Side-chain requirements of a minibinder for a Phytophthora tautomerase domain

An exposed β-strand poses a twofold chemical problem: its backbone needs hydrogen-bond partners, while the mixed apolar and charged side chains around it need compatible neighbors. Here the strand belongs to a 4-oxalocrotonate tautomerase domain-containing protein from Phytophthora, and its partner is an 83-residue minibinder. All structures and binding outcomes are computational predictions, not measurements.

Target sequence: MSQQESQAPVAFVHVRSIGRIDDERNPITVVALTETVAEQLNVPPARVNIYLEDISAKNWANSGKIVG

Starting binder: DDEADAAGATDNVLHIDIILNLIKRTVEVTINGVTYDLTLTKDGIAEVEFNFRMDGKIAKFALTITVKDRFLVIKLLKLKDLN

Co-folded model of the target and the binder:
């Protein structure tokens, strides 16, 4: 029985970017972010949940106004 | 230590939500419901300090967001224990 499946995350990092981030680097960004959070909180990486997404500026609104 | 264990057998959950606007060069960081409005420096850096309780101990952390040539680097650093 895998213990990884039974552990709930203790950290969630959700990054939404308006304007393109280089998608080829996303796996590197996720790994580095997971490592820094796990190390600084002293928890296994399996308890860190990362979500990165690119948002089109035409689909994002602040206070009823489109950002881009 | 013992105060942390007695106060909560359950650790807090750290929720970090980052909205990075590369058009306006702004960063909105929300950490456990507290929102910080930051602006990237000319070198592409934004930083925020916050407190977070883990294992019943409160510590101060710095979250650093760096954007260089469309590469995103985010680092967390525990600065000091506060408890």
């Amino acid at each position: 029985m895998s213990q990884q499946e039974s552990q709930a995350p203790v950290a969630f990092v959700h990054v939404r970017s308006i304007g393109r981030i280089d998608d080829e680097r996303n796996p590197i960004t996720v790994v580095a972010l997971t490592e820094t959070v796990a190390e600084q909180l002293n928890v296994p990486p399996a308890r860190v949940n990362i979500y990165l997404e690119d948002i089109s500026a035409k689909n994002w609104a602040n206070s009823g106004k489109i950002v881009g | 230590d013992d105060e942390a264990d007695a106060a909560g057998a359950t650790d807090n959950v750290l929720h970090i939500d980052i909205i990075l606007n590369l058009i306006k060069r702004t960063v909105e960081v929300t950490i456990n419901g507290v929102t910080y409005d930051l602006t990237l420096t000319k070198d592409g850096i934004a930083e925020v300090e916050f407190n977070f309780r883990m294992d019943g101990k409160i510590a101060k952390f710095a979250l650093t967001i760096t954007v260089k040539d469309r590469f995103l680097v985010i680092k967390l650093l525990k600065l000091k224990d506060l408890n």

Residues are the binder's unless assigned to the target. Initially, Leu14, Ile16, Ile18 and Leu20 of strand 1 pair with the target backbone from Val10 to Ile18, while strand 6 lies along helical target residues from Arg25 to Leu41. Each round mutates the template, meaning the best design so far.

Round 1 tests F71H/L72T in strand 6, where Phe71 touches target Arg25 and Leu72 meets target Ile21 and Thr29. The variant's predicted binding parallels the template's. His71 keeps its partner, whereas Thr72 has no persistent contact, suggesting that the leucine is dispensable. Neither mutation is retained.

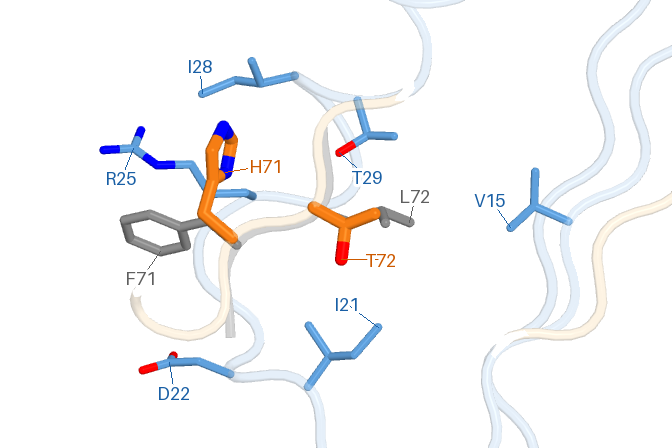
L72T/F71H near target Ile21, Arg25 and Thr29, with old side chains gray, new ones orange and target residues blue. Throughout, dashed lines are the polar contacts of just the one model drawn; the text goes by what most predictions agree on, which may be fewer bonds.

Round 2 introduces L22F/I23F in a loop, where Leu22 contacts target Ile18, Gly19 and Ile21, and Ile23 grazes target Ile18 and Ala57. The result is parity in predicted affinity, and the template stands. Both rings add contacts, Phe22 reaching target Arg20, so extra coverage here seems to offer little.

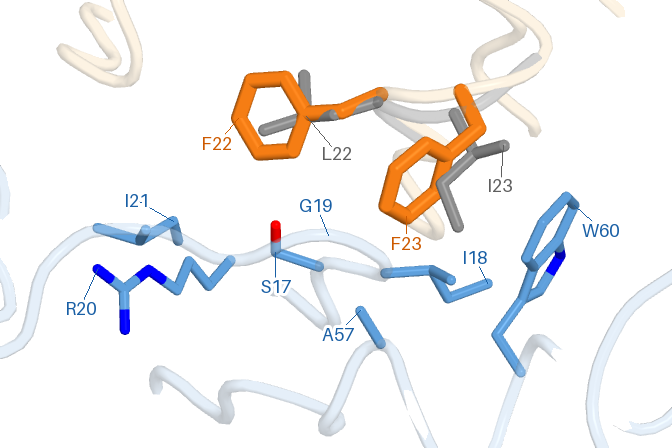
L22F/I23F with target Ile18, Gly19, Arg20 and Ala57.

Round 3 makes M54Y/L76R. Met54 in strand 4 touches target Leu41, and Leu76 in strand 6 rests against target Val37, Gln40 and Leu41. The computed effect on binding is neutral, leaving the template unchanged. Tyr54 adds target Pro9, while Arg76 trades apolar packing for hydrogen bonds to target Gln40. Gains and losses may cancel.

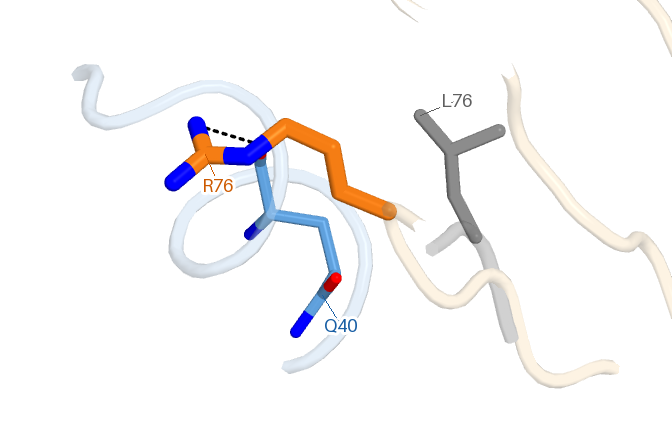
L76R beside target Gln40, with the old binder superimposed on the new pose.

Round 4, F71L/L77K, alters the ring against target Arg25 and a strand 6 leucine that skims target Gln40. Modelled association is on par with the template, which is kept. Both replacements preserve those contacts, suggesting that position 71 does not need a ring.

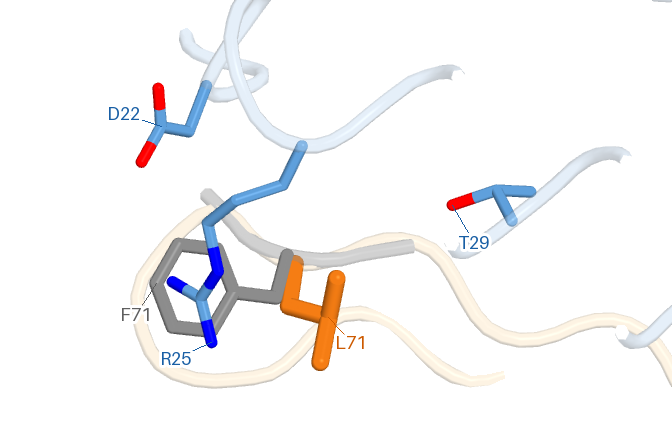
F71L with target Asp22, Arg25 and Thr29.

Round 5 tests L20V/F52L. Leu20 lies against target Ser17 and Ile21, and Phe52 of strand 4 against target Leu41. Predicted binding matches the template's, and neither mutation is adopted. Val20 loses target Ile21 and Leu52 scarcely reaches its partner. Intact strand pairing and new hydrogen bonds from Asn12 may compensate.

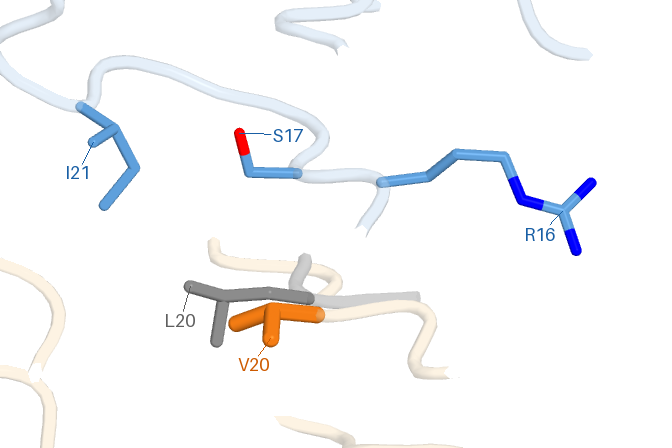
L20V with target Arg16, Ser17 and Ile21.

Round 6, D17Y/F52W, replaces the strand 1 aspartate that forms a salt bridge with target Arg16, along with the ring on target Leu41. Predicted affinity stays level, so the template remains. Tyr17 leans on target His14 and Trp52 adds target Val10, possibly offsetting the lost ion pair.

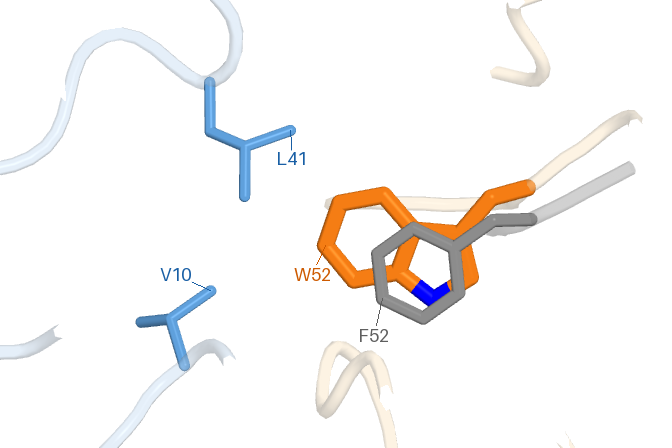
F52W with target Val10 and Leu41.

Round 7 introduces I18V/L22A, shortening the side chain on target Val15 and the one on target Gly19 and Ile21. The modelled effect is neutral, and both are set aside. Ala22 no longer reaches target Ile21, but both positions keep their backbone hydrogen bonds, which probably depend little on side-chain size.

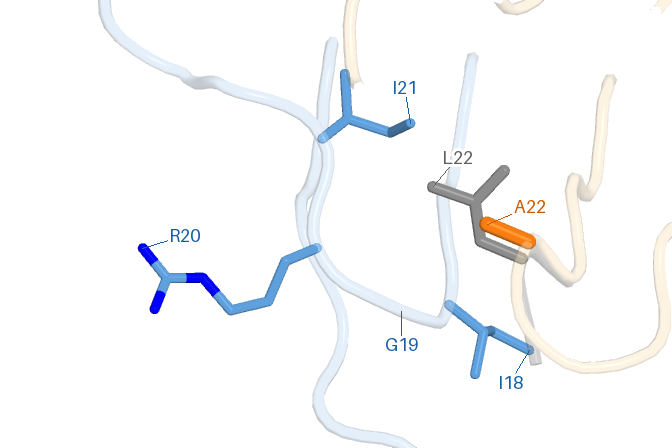
L22A with target Ile18, Gly19 and Ile21.

Round 8 makes N21H/F71M. Asn21 in strand 1 brushes target Ile18 and Val67, while Phe71 meets target Arg25. Computed association is comparable to the template's, and neither mutation is kept. His21 settles against target Ile18, apparently to little benefit, and Met71 preserves the arginine contact.

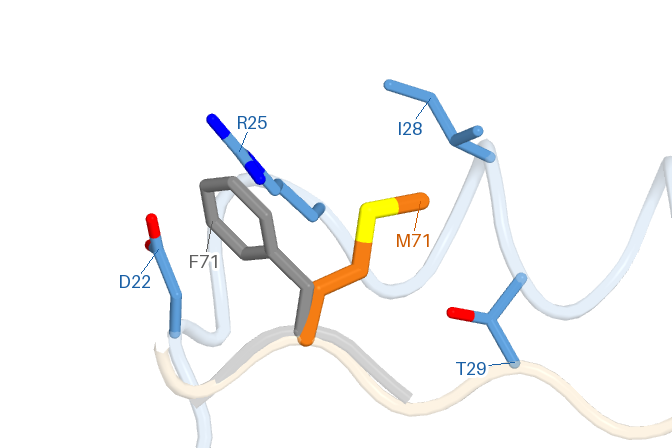
F71M with target Arg25, Ile28 and Thr29.

Round 9, D17N/F71V, changes the partners of target Arg16 and Arg25, respectively. The variant's predicted binding parallels that of the template, which stays. Val71 maintains contact, but uncharged Asn17 loses the salt bridge and only grazes target His14. The ion pair may barely repay its cost in desolvation.

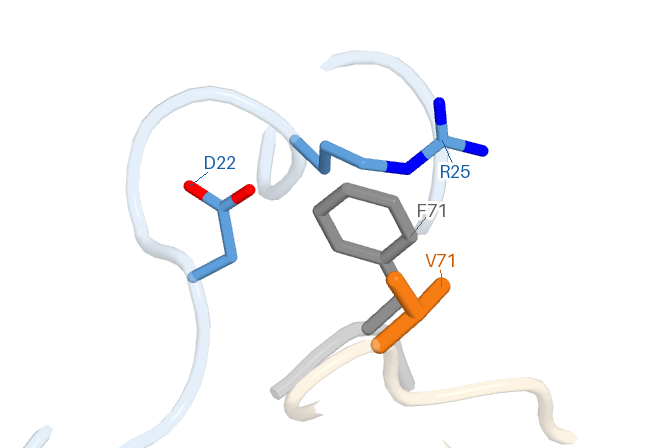
F71V with target Asp22 and Arg25.

Round 10 tests D17V/L77M, at the salt bridge to target Arg16 and the glancing contact with target Gln40. Predicted affinity shows parity, and the template is retained. Val17 barely reaches target His14 and Met77 remains peripheral, suggesting that neither side chain contributes much.

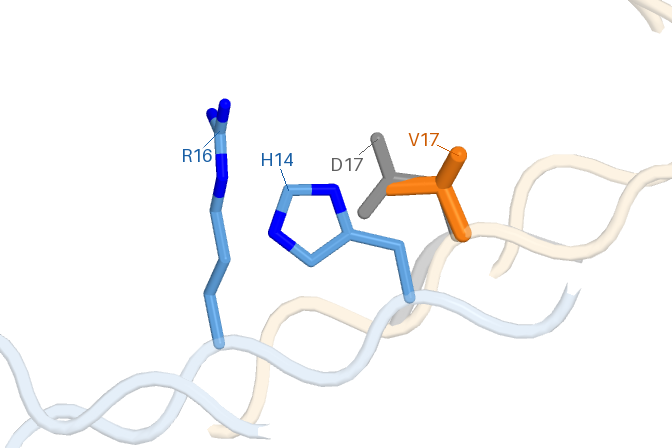
D17V with target His14 and Arg16.

Round 11 introduces V13I/K24D. Val13 in strand 1 sits against target Val10 and Phe12, and loop residue Lys24 skims target Val67. The computed effect is neutral, so neither is carried forward. Ile13 keeps only target Phe12, and Asp24 stays marginal, perhaps explaining why charge reversal is tolerated.

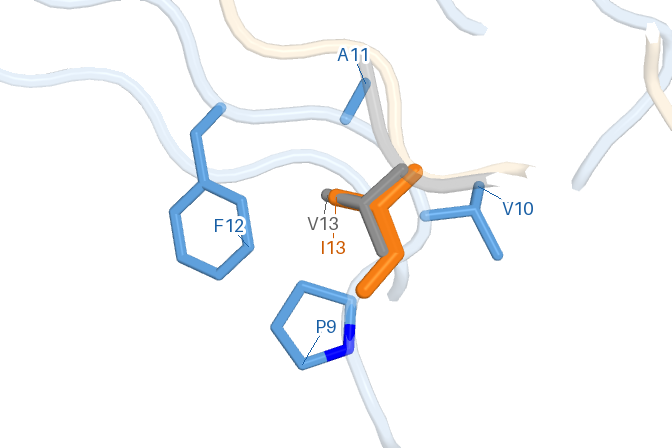
V13I with target Val10 and Phe12.

Round 12, I23L/F52H, alters a loose contact with target Ile18 and Ala57 and the ring on target Leu41. Modelled association is on par with the template, which persists. Leu23 remains loosely engaged and His52 largely loses its contact, again implying that packing at position 52 is expendable.

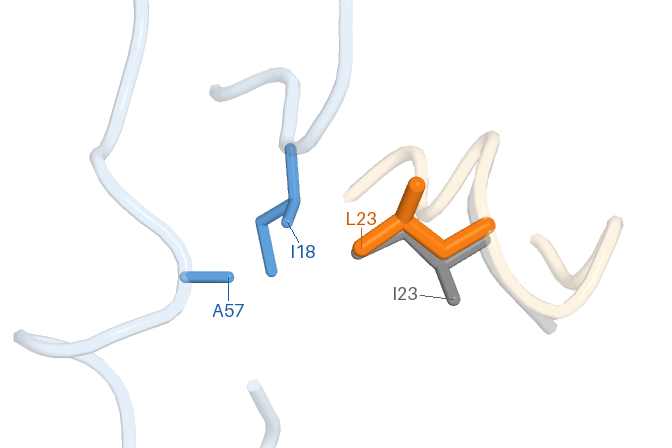
I23L with target Ile18 and Ala57.

Round 13 makes D17V/R70G. Asp17 pairs with target Arg16, while loop residue Arg70 contacts target Ile21, Asp22 and the like-charged Arg20. Predicted binding matches the template's, and the starting design stays in place. Val17 again lacks the salt bridge, and Gly70 keeps only a backbone hydrogen bond to target Asp22. Relief of repulsion may balance the lost contacts.

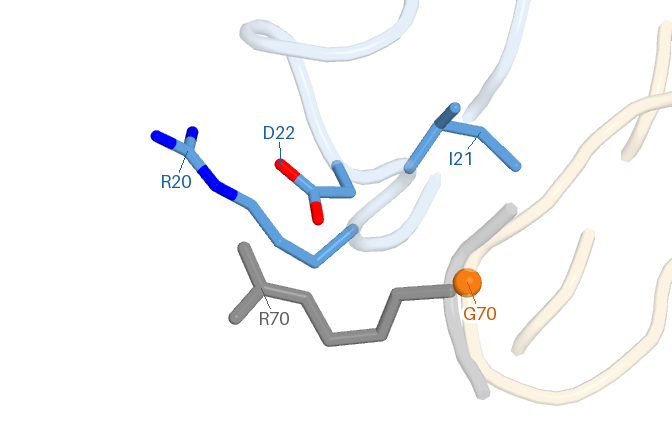
R70G with target Arg20, Ile21 and Asp22.

Round 14 tests V13N/K24L, replacing the valine against target Val10 and Phe12 and the lysine near target Val67. The result is a gain in predicted affinity, and this variant becomes the template. Asn13 only brushes target Val10, Leu24 has no lasting contact, and Ile74 loses target Val15. These contacts do not explain the gain, and neither mutation can be credited alone.

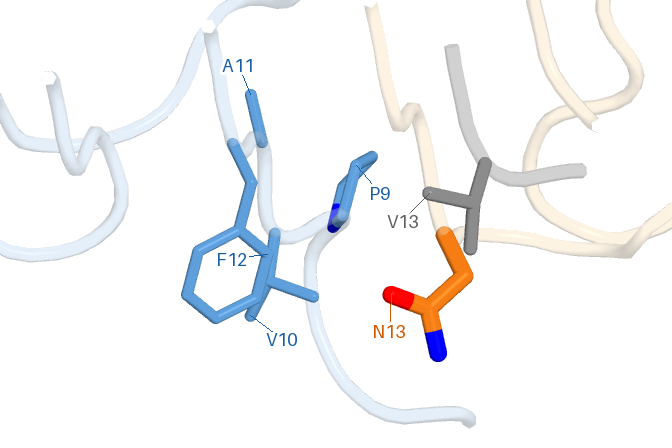
V13N with target Pro9, Val10 and Phe12.

Round 15 introduces K57V/L77S. Lys57 in strand 5 has no stable target contact, and Leu77 grazes target Gln40. Against the new template, the computed effect is neutral, and neither is adopted. Asn13 now rests on target Val10, but both mutated positions remain peripheral, probably accounting for their tolerance.

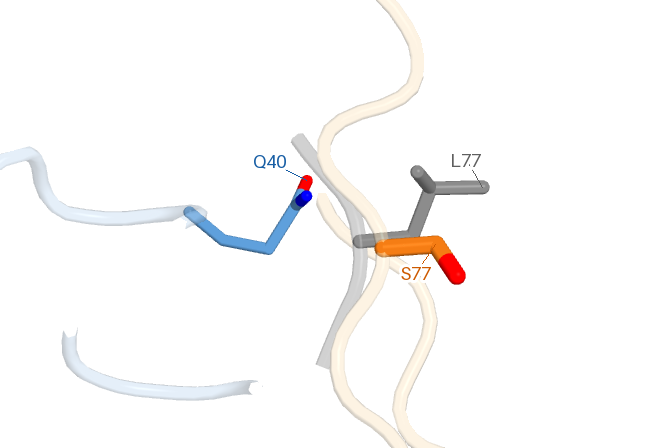
L77S beside target Gln40.

Round 16 makes H15F/I19T in strand 1, where His15 touches target Phe12 and Ile19 touches target Arg16 and Trp60. Predicted association is favored over the template, and both mutations are kept. Both positions retain their partners, and Thr19 adds a hydrogen bond to target Arg16. Nearby, Asn21 gains target Trp60 and Leu24 gains target Val67, although Leu22 loses its backbone bond to target Ile18. A less polar ring, the new hydroxyl or the loop's adjustment could be responsible, but their effects are not separated.

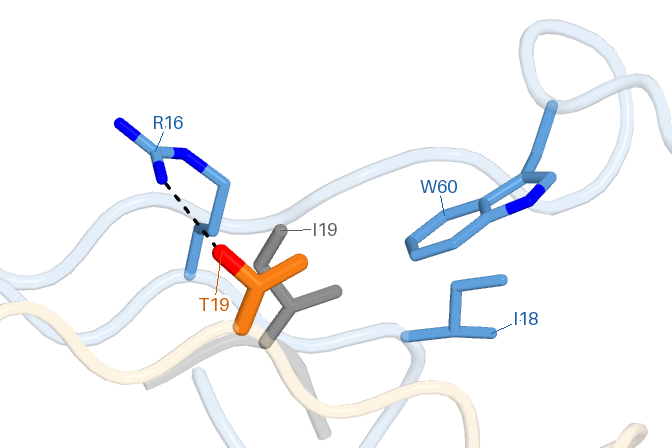
I19T with target Arg16, Ile18 and Trp60.

The best design carries V13N/H15F/I19T/K24L. It is predicted to bind far better than the starting design, and its interface is modelled with confidence.

Final binder: DDEADAAGATDNNLFIDITLNLILRTVEVTINGVTYDLTLTKDGIAEVEFNFRMDGKIAKFALTITVKDRFLVIKLLKLKDLN

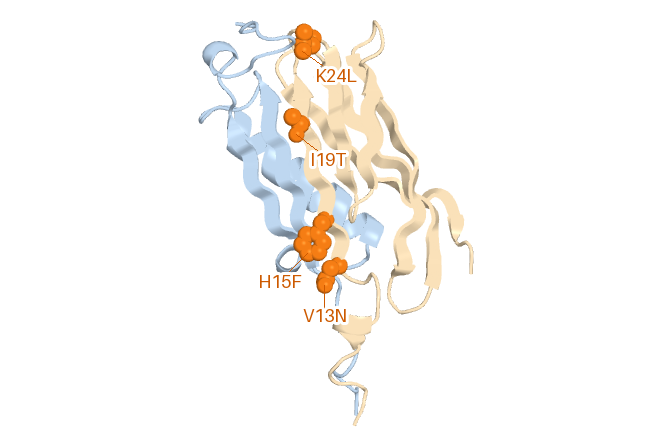
The final complex, with the target pale blue, the binder pale orange and side chains that differ from the start as orange spheres.

The predictions favor a binder that pairs with the target strand through the backbones of positions 14, 16, 18 and 20, whose aliphatic side chains cover target Ala11, Val13, Val15 and Ser17. Hydrophobic residues at 52, 54, 61, 74 and 76 meet the target helix around Leu33 and Leu41, although several tolerate substitution. The favored additions come as pairs: phenylalanine at 15 against target Phe12 with a hydrogen-bonding threonine at 19 beside target Arg16, and asparagine at 13 with leucine at 24. No tested variant is clearly predicted to weaken binding, so what to avoid is chiefly unrewarded effort: adding bulk at 22, 23 or 52, varying 71 or 77, or treating the salt bridge at 17 as essential.